Engineer: What is the target, and where is its site?

Analyst: It is HMPREF9628_01986, a UPF0102 protein from Peptostreptococcaceae. The site spans strands, a helix and adjoining loops.

Engineer: The target sequence is: MKIFNFIKGRQGENLAQEYLEKNGYKIIQKNYRTKFAEIDIIAKKDNILSFIEVKSRNSDSFGRPYEAVSESKIKKIRKNAEIFLSTTDVSYDGISFDIIEIFFYSKSINHIKSAF

The starting binder, a nanobody, is: EVQLVESGGGLVQPGGSLRLSCAASGRTLSDYSMAWFRQAPGQEREFVAGIMAGSDITLYADSVRGRFTNSRDNSKNTLYLQMNSLRAEDTAVYYCAATGPGKYRVDKSSSFYDYWGQGTLVTVSS

In silico complex, binder last:
């Protein structure tokens, strides 16, 4: 159970990365950590820098994806993004906060752009 | 539906300062991502500065970084653009723009924004 859940967590992030790359995104950084929070994926497409939260589910039942991210966590993620933006050399023409939902049993991916 | 009205434009000398205001009605500004654009005669509309819904995250065009400050006063439902060290090339009609609600993105492309004010003229001349 615990090893299986760990493997599913890593699989969710890997699937999100593969989805992003196949959709023309360049992965800038994964698991960007500060004392405030962790950002799962930072990616860029069309000069838009996206800060992405990955949510993994076995099915598409209960729990709307963006409501599962609390206001407290949202503020911490945004603070973490501000730190990244102040220190990065990456160029960008826009900034977006996205959710990617991974549904393992249906093998579906839902990319919710500008969600938070 | 949000309605936007810009004010504060005028004639100013090079090196001078102006503060533009964008007053909103109909909806709360904090729910909208907002931006300032400008357009000089014969030119395409150009991004100046943007601010994201629900936060103080801002983006500036390189040509104004360090000279202009974008800020929002939620109690007055107003977006401000403080313009310092003005240059002749800053002469333009300045537009306030918004998209949302609930779109947490700032974008230099004018096509991202659904709502626009009528503009306020800024002239920088000696």
């Amino acid at each position: 159970m615990k090893i299986f859940n760990f493997i599913k967590g890593r699989q969710g992030e890997n699937l999100a990365q593969e989805y992003l790359e196949k959709n023309g995104y360049k992965i800038i950084q994964k698991n960007y950590r500060t004392k405030f929070a962790e950002i799962d994926i930072i990616a860029k497409k069309d000069n838009i820098l996206s800060f992405i939260e990955v949510k993994s589910r076995n099915s598409d039942s209960f729990g709307r994806p963006y409501e599962a991210v609390s206001e407290s966590k949202i503020k911490k993620i945004r603070k973490n993004a501000e730190i990244f933006l102040s220190t990065t050399d990456v160029s960008y023409d826009g900034i977006s906060f996205d959710i990617i939902e991974i549904f393992f049993y249906s093998k579906s991916i839902n990319h919710i752009k500008s969600a938070f | 539906e949000v309605q936007l009205v810009e004010s504060g434009g005028g004639l100013v000398q090079p090196g001078g300062s102006l503060r533009l205001s964008c007053a909103a009605s109909g909806r709360t500004l904090s729910d909208y991502s907002m931006a300032w654009f400008r357009q000089a005669p014969g030119q395409e509309r150009e991004f100046v500065a943007g601010i994201m819904a629900g936060s103080d995250i801002t983006l500036y065009a390189d040509s104004v970084r360090g000279r202009f400050t974008n800020s929002r006063d939620n109690s007055k439902n107003t977006l401000y653009l403080q313009m310092n060290s003005l240059r002749a090339e800053d002469t333009a009609v300045y537009y306030c723009a918004a998209t949302g609600p609930g779109k947490y993105r700032v974008d230099k492309s004018s096509s991202f924004y659904d709502y626009w004010g009528q503009g306020t003229l800024v002239t920088v001349s000696s």

Analyst: Numbering is sequential along each chain, with no antibody scheme. All structures and binding outcomes here are computed, not measured.

Engineer: Take binder S to N at position 55 in CDR2, with D to Y at 107 in CDR3. S55 grazes target R78, while D107 brushes I48, D93 and G94. Would this hurt the binder's predicted grip?

Analyst: Yes, predicted binding weakens sharply, with no reliable pose. Either larger side chain might crowd the interface.

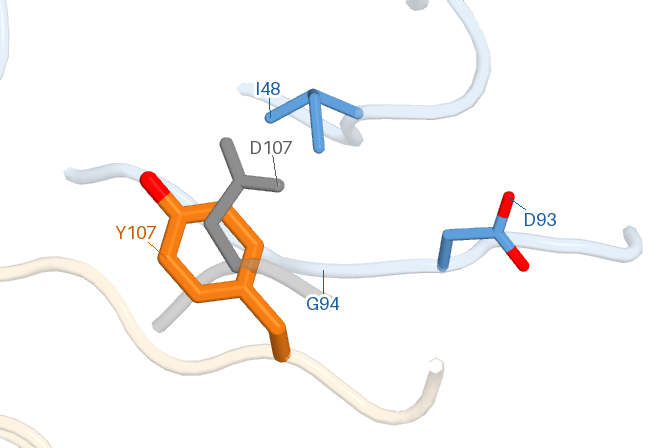
D to Y at 107 near target I48, D93 and G94, with the old side chain gray, the new orange and target residues blue. Throughout, dashed lines are the polar contacts of just the one model drawn; a bond that most other predictions lack is treated as absent in the text.

Engineer: Binder K108 in CDR3 lies against target D93, forming a salt bridge and a hydrogen bond between backbones. What's the likely effect of K to R at 108?

Analyst: Likely a loss in binding, as modelled. Arginine keeps the packing and salt bridge and bonds to D93's backbone, but the backbone pairing goes, which may explain it.

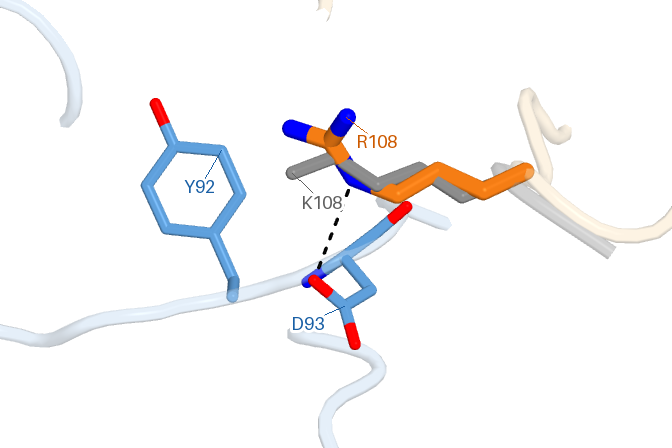
K to R at 108 beside target Y92 and D93.

Engineer: In CDR3, Y104 rests on target R78, S114, A115 and F116 and pairs its backbone with F97 and S114; R105 leans on S96. How does Y to F at 104 with R to D at 105 rank?

Analyst: Far below the starting design in predicted binding, with no dependable placement. The lost hydroxyl and reversed charge are both suspects.

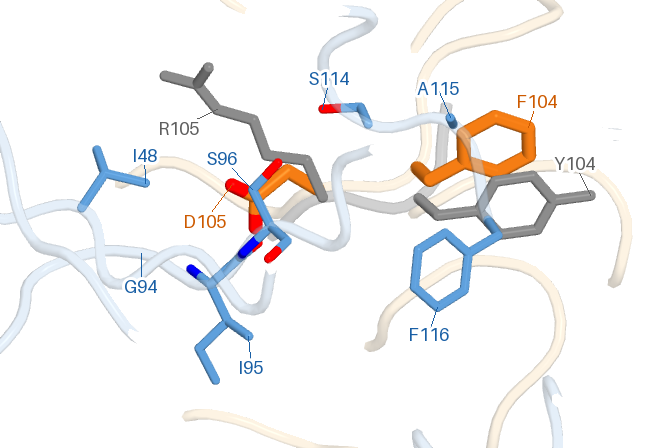
Y to F at 104 and R to D at 105, overlaid on the earlier pose near target S96 and F116.

Engineer: Is weaker binding expected from R to V at 105 alone, replacing the arginine against target S96?

Analyst: Yes, much weaker binding is predicted, and the pose is uncertain. Valine branches beside the backbone and may fit poorly here.

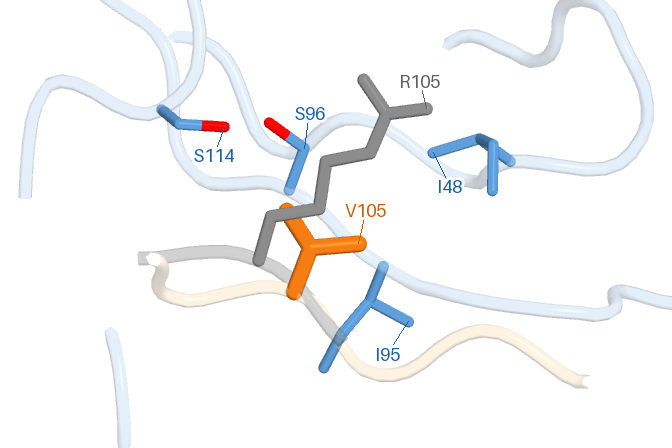
R to V at 105 near target I48 and S96.

Engineer: Binder K103 in CDR3 just reaches target S114. With K to V at 103, is predicted binding stronger or weaker?

Analyst: Stronger, as modelled, so this variant becomes the incumbent, the best so far. Valine also only skims S114, so contacts don't explain the gain.

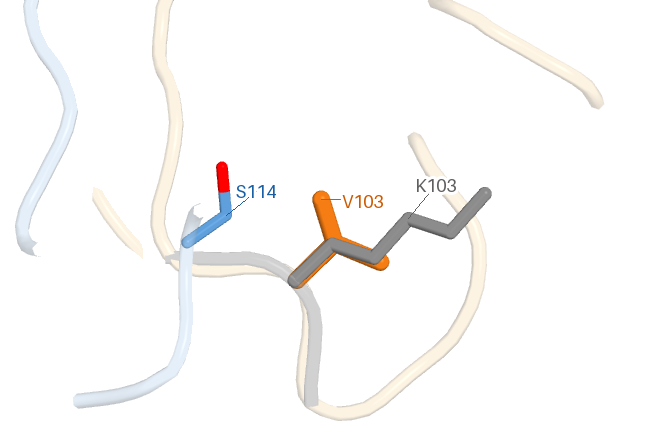
K to V at 103 beside target S114.

Engineer: I57 in CDR2 sits against target R78, E82 and F97. Is I to Y at 57 expected to make a weaker binder?

Analyst: Yes, far weaker in prediction, with no convincing complex. The ring is probably too large for this space between helix and strand.

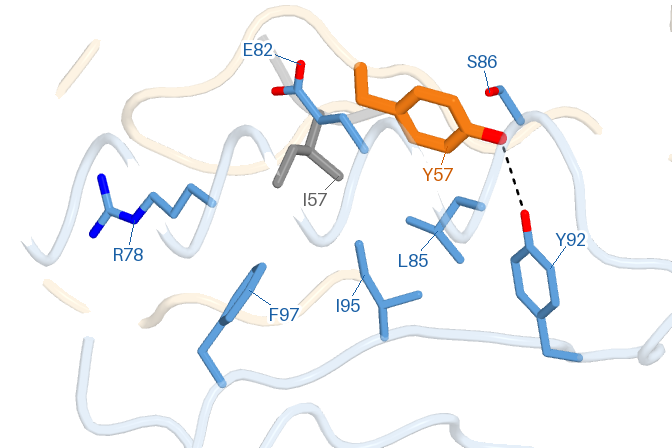
I to Y at 57 among target R78, E82 and F97.

Engineer: Consider M to L at 52 in CDR2 with V to L at 106 in CDR3. M52 contacts target I95 and F97; V106 pairs backbones with I95. Would the modelled grip suffer?

Analyst: No, it is predicted to improve, and both substitutions join the incumbent. L52 touches only F97, while L106 keeps the backbone bond and, along with binder L59, now presses on I95. Better hydrophobic coverage may outweigh the loss of K108's salt bridge, though neither substitution can be credited alone.

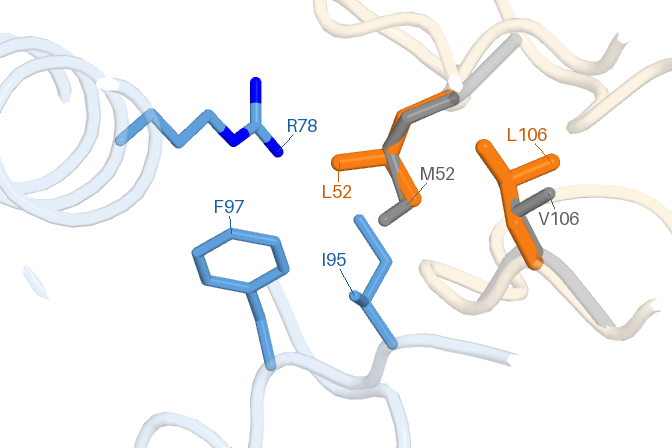
M to L at 52 and V to L at 106 around target I95 and F97.

Engineer: L59 in CDR2 covers target Y92, G94 and I95, and Y104 keeps its contacts around F116. What follows from L to V at 59 with Y to V at 104?

Analyst: Likely a large loss in computed binding, without a trustworthy pose. Both side chains shrink, plausibly leaving gaps.

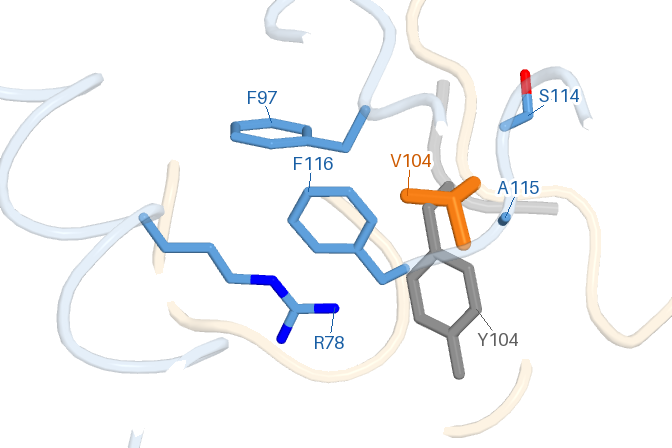
Y to V at 104, overlaid on the earlier pose near target R78 and F116.

Engineer: Where does I to V at 57 with D to M at 107 rank? I57 meets target R78, E82 and F97; D107 lightly touches I48, D93 and G94.

Analyst: Far below the incumbent in computed binding. V57 loses E82, M107 settles on I48, and K108 gains a bond to Y92's backbone. Binder Y104 loses R78 and both backbone bonds, suggesting that CDR3 shifts unfavorably.

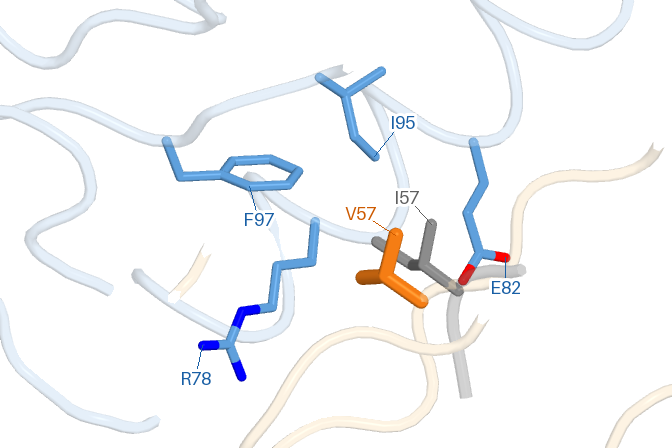
I to V at 57 near target R78, E82 and F97.

Engineer: Should one expect less binding from Y to Q at 104, replacing the ring against target R78 and S114 through F116?

Analyst: Yes, much less is expected. Glutamine keeps both backbone bonds, still lies along S114 through F116 and hydrogen-bonds to R78. Apparently that cannot replace a broad aromatic face.

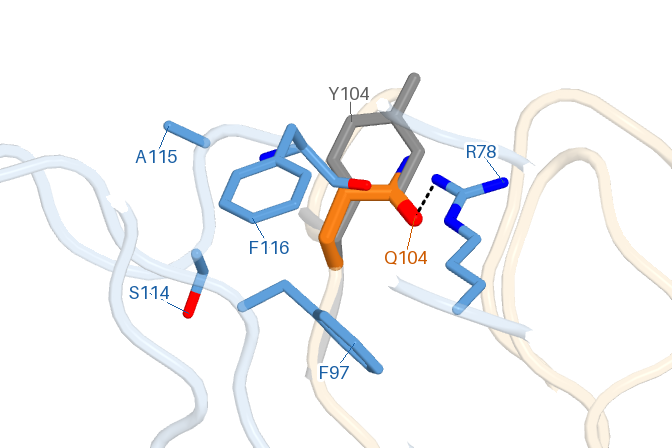
Q replacing Y at 104 among target R78, S114 and F116.

Engineer: G102 in CDR3 has a glancing contact with target S114, which Y104 also touches. With G to D at 102 and Y to D at 104, stronger or weaker?

Analyst: Far weaker by prediction, with no settled pose. Burying a carboxylate where the ring sat is probably costly, and losing glycine may strain the loop.

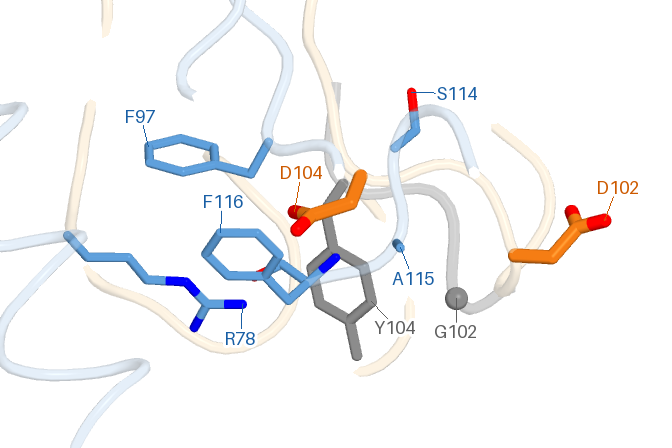
G to D at 102 and Y to D at 104, overlaid on the earlier pose near target S114 and F116.

Engineer: G54 in CDR2 bonds through its backbone to target R78, and R105 now contacts I48 and S96. Does G to S at 54 with R to I at 105 weaken predicted binding?

Analyst: Yes, greatly, in the model, and the placement is unreliable. Isoleucine branches like valine, while serine could disturb the bond to R78.

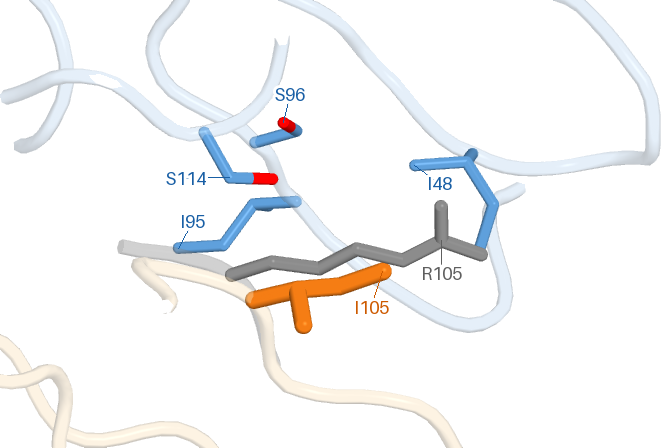
R to I at 105, overlaid on the earlier pose near target I48 and S96.

Engineer: T99 in CDR3 makes no lasting contact with the target. Would T to S at 99 hurt?

Analyst: No, predicted binding improves, and S99 enters the incumbent. Serine makes no steady contact either, so any benefit is presumably indirect, perhaps through loop shape.

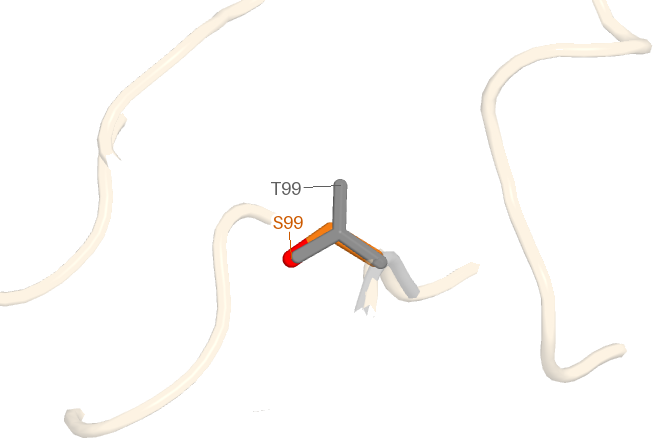
T to S at 99, with no target residue close enough to draw.

Engineer: What about R to A at 105 with D to I at 107? R105 lies on target I48 and S96; D107 skims I48, D93 and G94.

Analyst: Likely no real change in predicted binding, so the incumbent stays. A105 keeps only S96, while I107 fits against I48 and G94. Isoleucine may compensate for the lost arginine, or alanine may simply be tolerated.

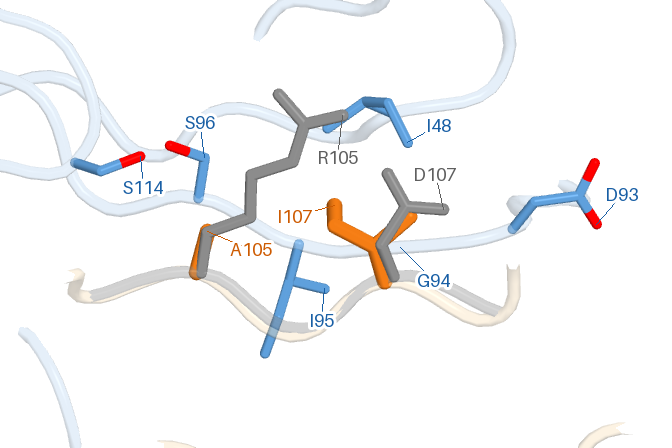
R to A at 105 and D to I at 107 near target I48, G94 and S96.

Engineer: How does Y to F at 104 with D to N at 107 rank? Y104 spans target R78 to F116 as before, and D107 remains on the fringe of I48, D93 and G94.

Analyst: Far below the incumbent in predicted binding. Both new residues keep the old contacts, which leaves the drop unexplained. The hydroxyl, the charge or both may matter.

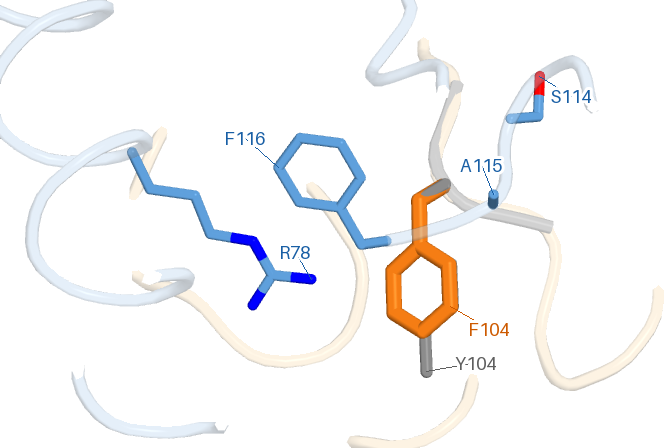
Y to F at 104 among target R78, S114, A115 and F116.

Engineer: L52 rests on target F97, and L59 on Y92 and I95. Is poorer binding expected from L to R at 52 with L to I at 59?

Analyst: Yes, far poorer binding is predicted, with no credible pose. A charge probably suits this hydrophobic patch badly, though isoleucine's shape could contribute.

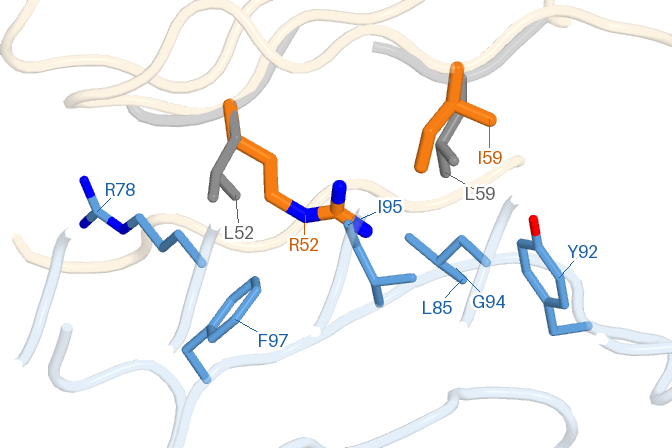
L to R at 52 and L to I at 59, overlaid on the earlier pose near target Y92, I95 and F97.

Engineer: R to F at 105 replaces the arginine against target I48 and S96. Stronger or weaker?

Analyst: Much weaker, as computed, and the pose is doubtful. A rigid ring may not fit where flexible arginine and small alanine can.

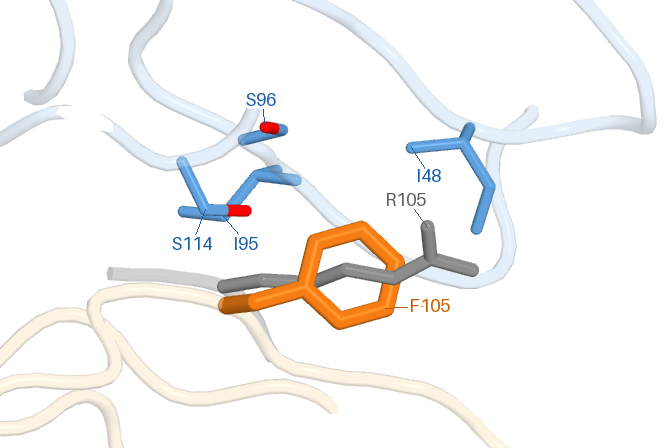
R to F at 105 near target I48 and S96.

Engineer: S55 now sits against target R78. Is S to L at 55 expected to give a weaker binder?

Analyst: Yes, a far weaker one is predicted. Leucine still contacts R78, so the cause is unclear, though this spot may prefer something small.

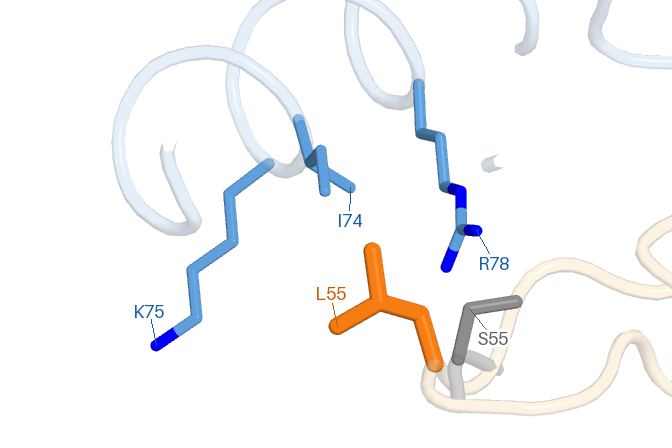
S to L at 55 near target I74, K75 and R78.

Engineer: Which design is best overall?

Analyst: The incumbent with L52, S99, V103 and L106, predicted to bind far better than the start, with a confident interface. Its sequence is: EVQLVESGGGLVQPGGSLRLSCAASGRTLSDYSMAWFRQAPGQEREFVAGILAGSDITLYADSVRGRFTNSRDNSKNTLYLQMNSLRAEDTAVYYCAASGPGVYRLDKSSSFYDYWGQGTLVTVSS

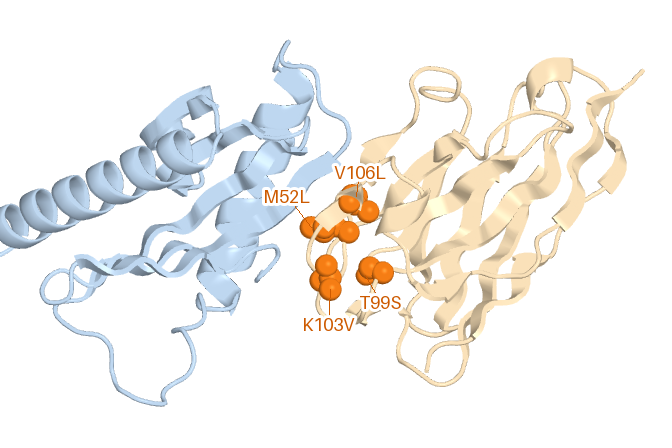
The final complex, target pale blue and binder pale orange, with side chains that differ from the start as orange spheres.

Engineer: What does this target want from a binder?

Analyst: The predictions favor backbone pairing along its strand edge, with binder Y104, L106 and K108 bonding to target F97 and S114, I95, and D93 respectively. They favor tyrosine at 104, spread over R78 and S114 through F116, and lysine over arginine at 108. Aliphatic L52, I57, L59 and L106 cover the hydrophobic patch of Y92, I95 and F97, while small G54 and S55 meet R78. Valine at 103 and serine at 99 help for reasons the contacts don't reveal.

They disfavor glutamine at 104, valine or phenylalanine at 105, tyrosine at 57 and leucine at 55. Charges at 52 or 104 also look risky, though that evidence comes only from paired substitutions.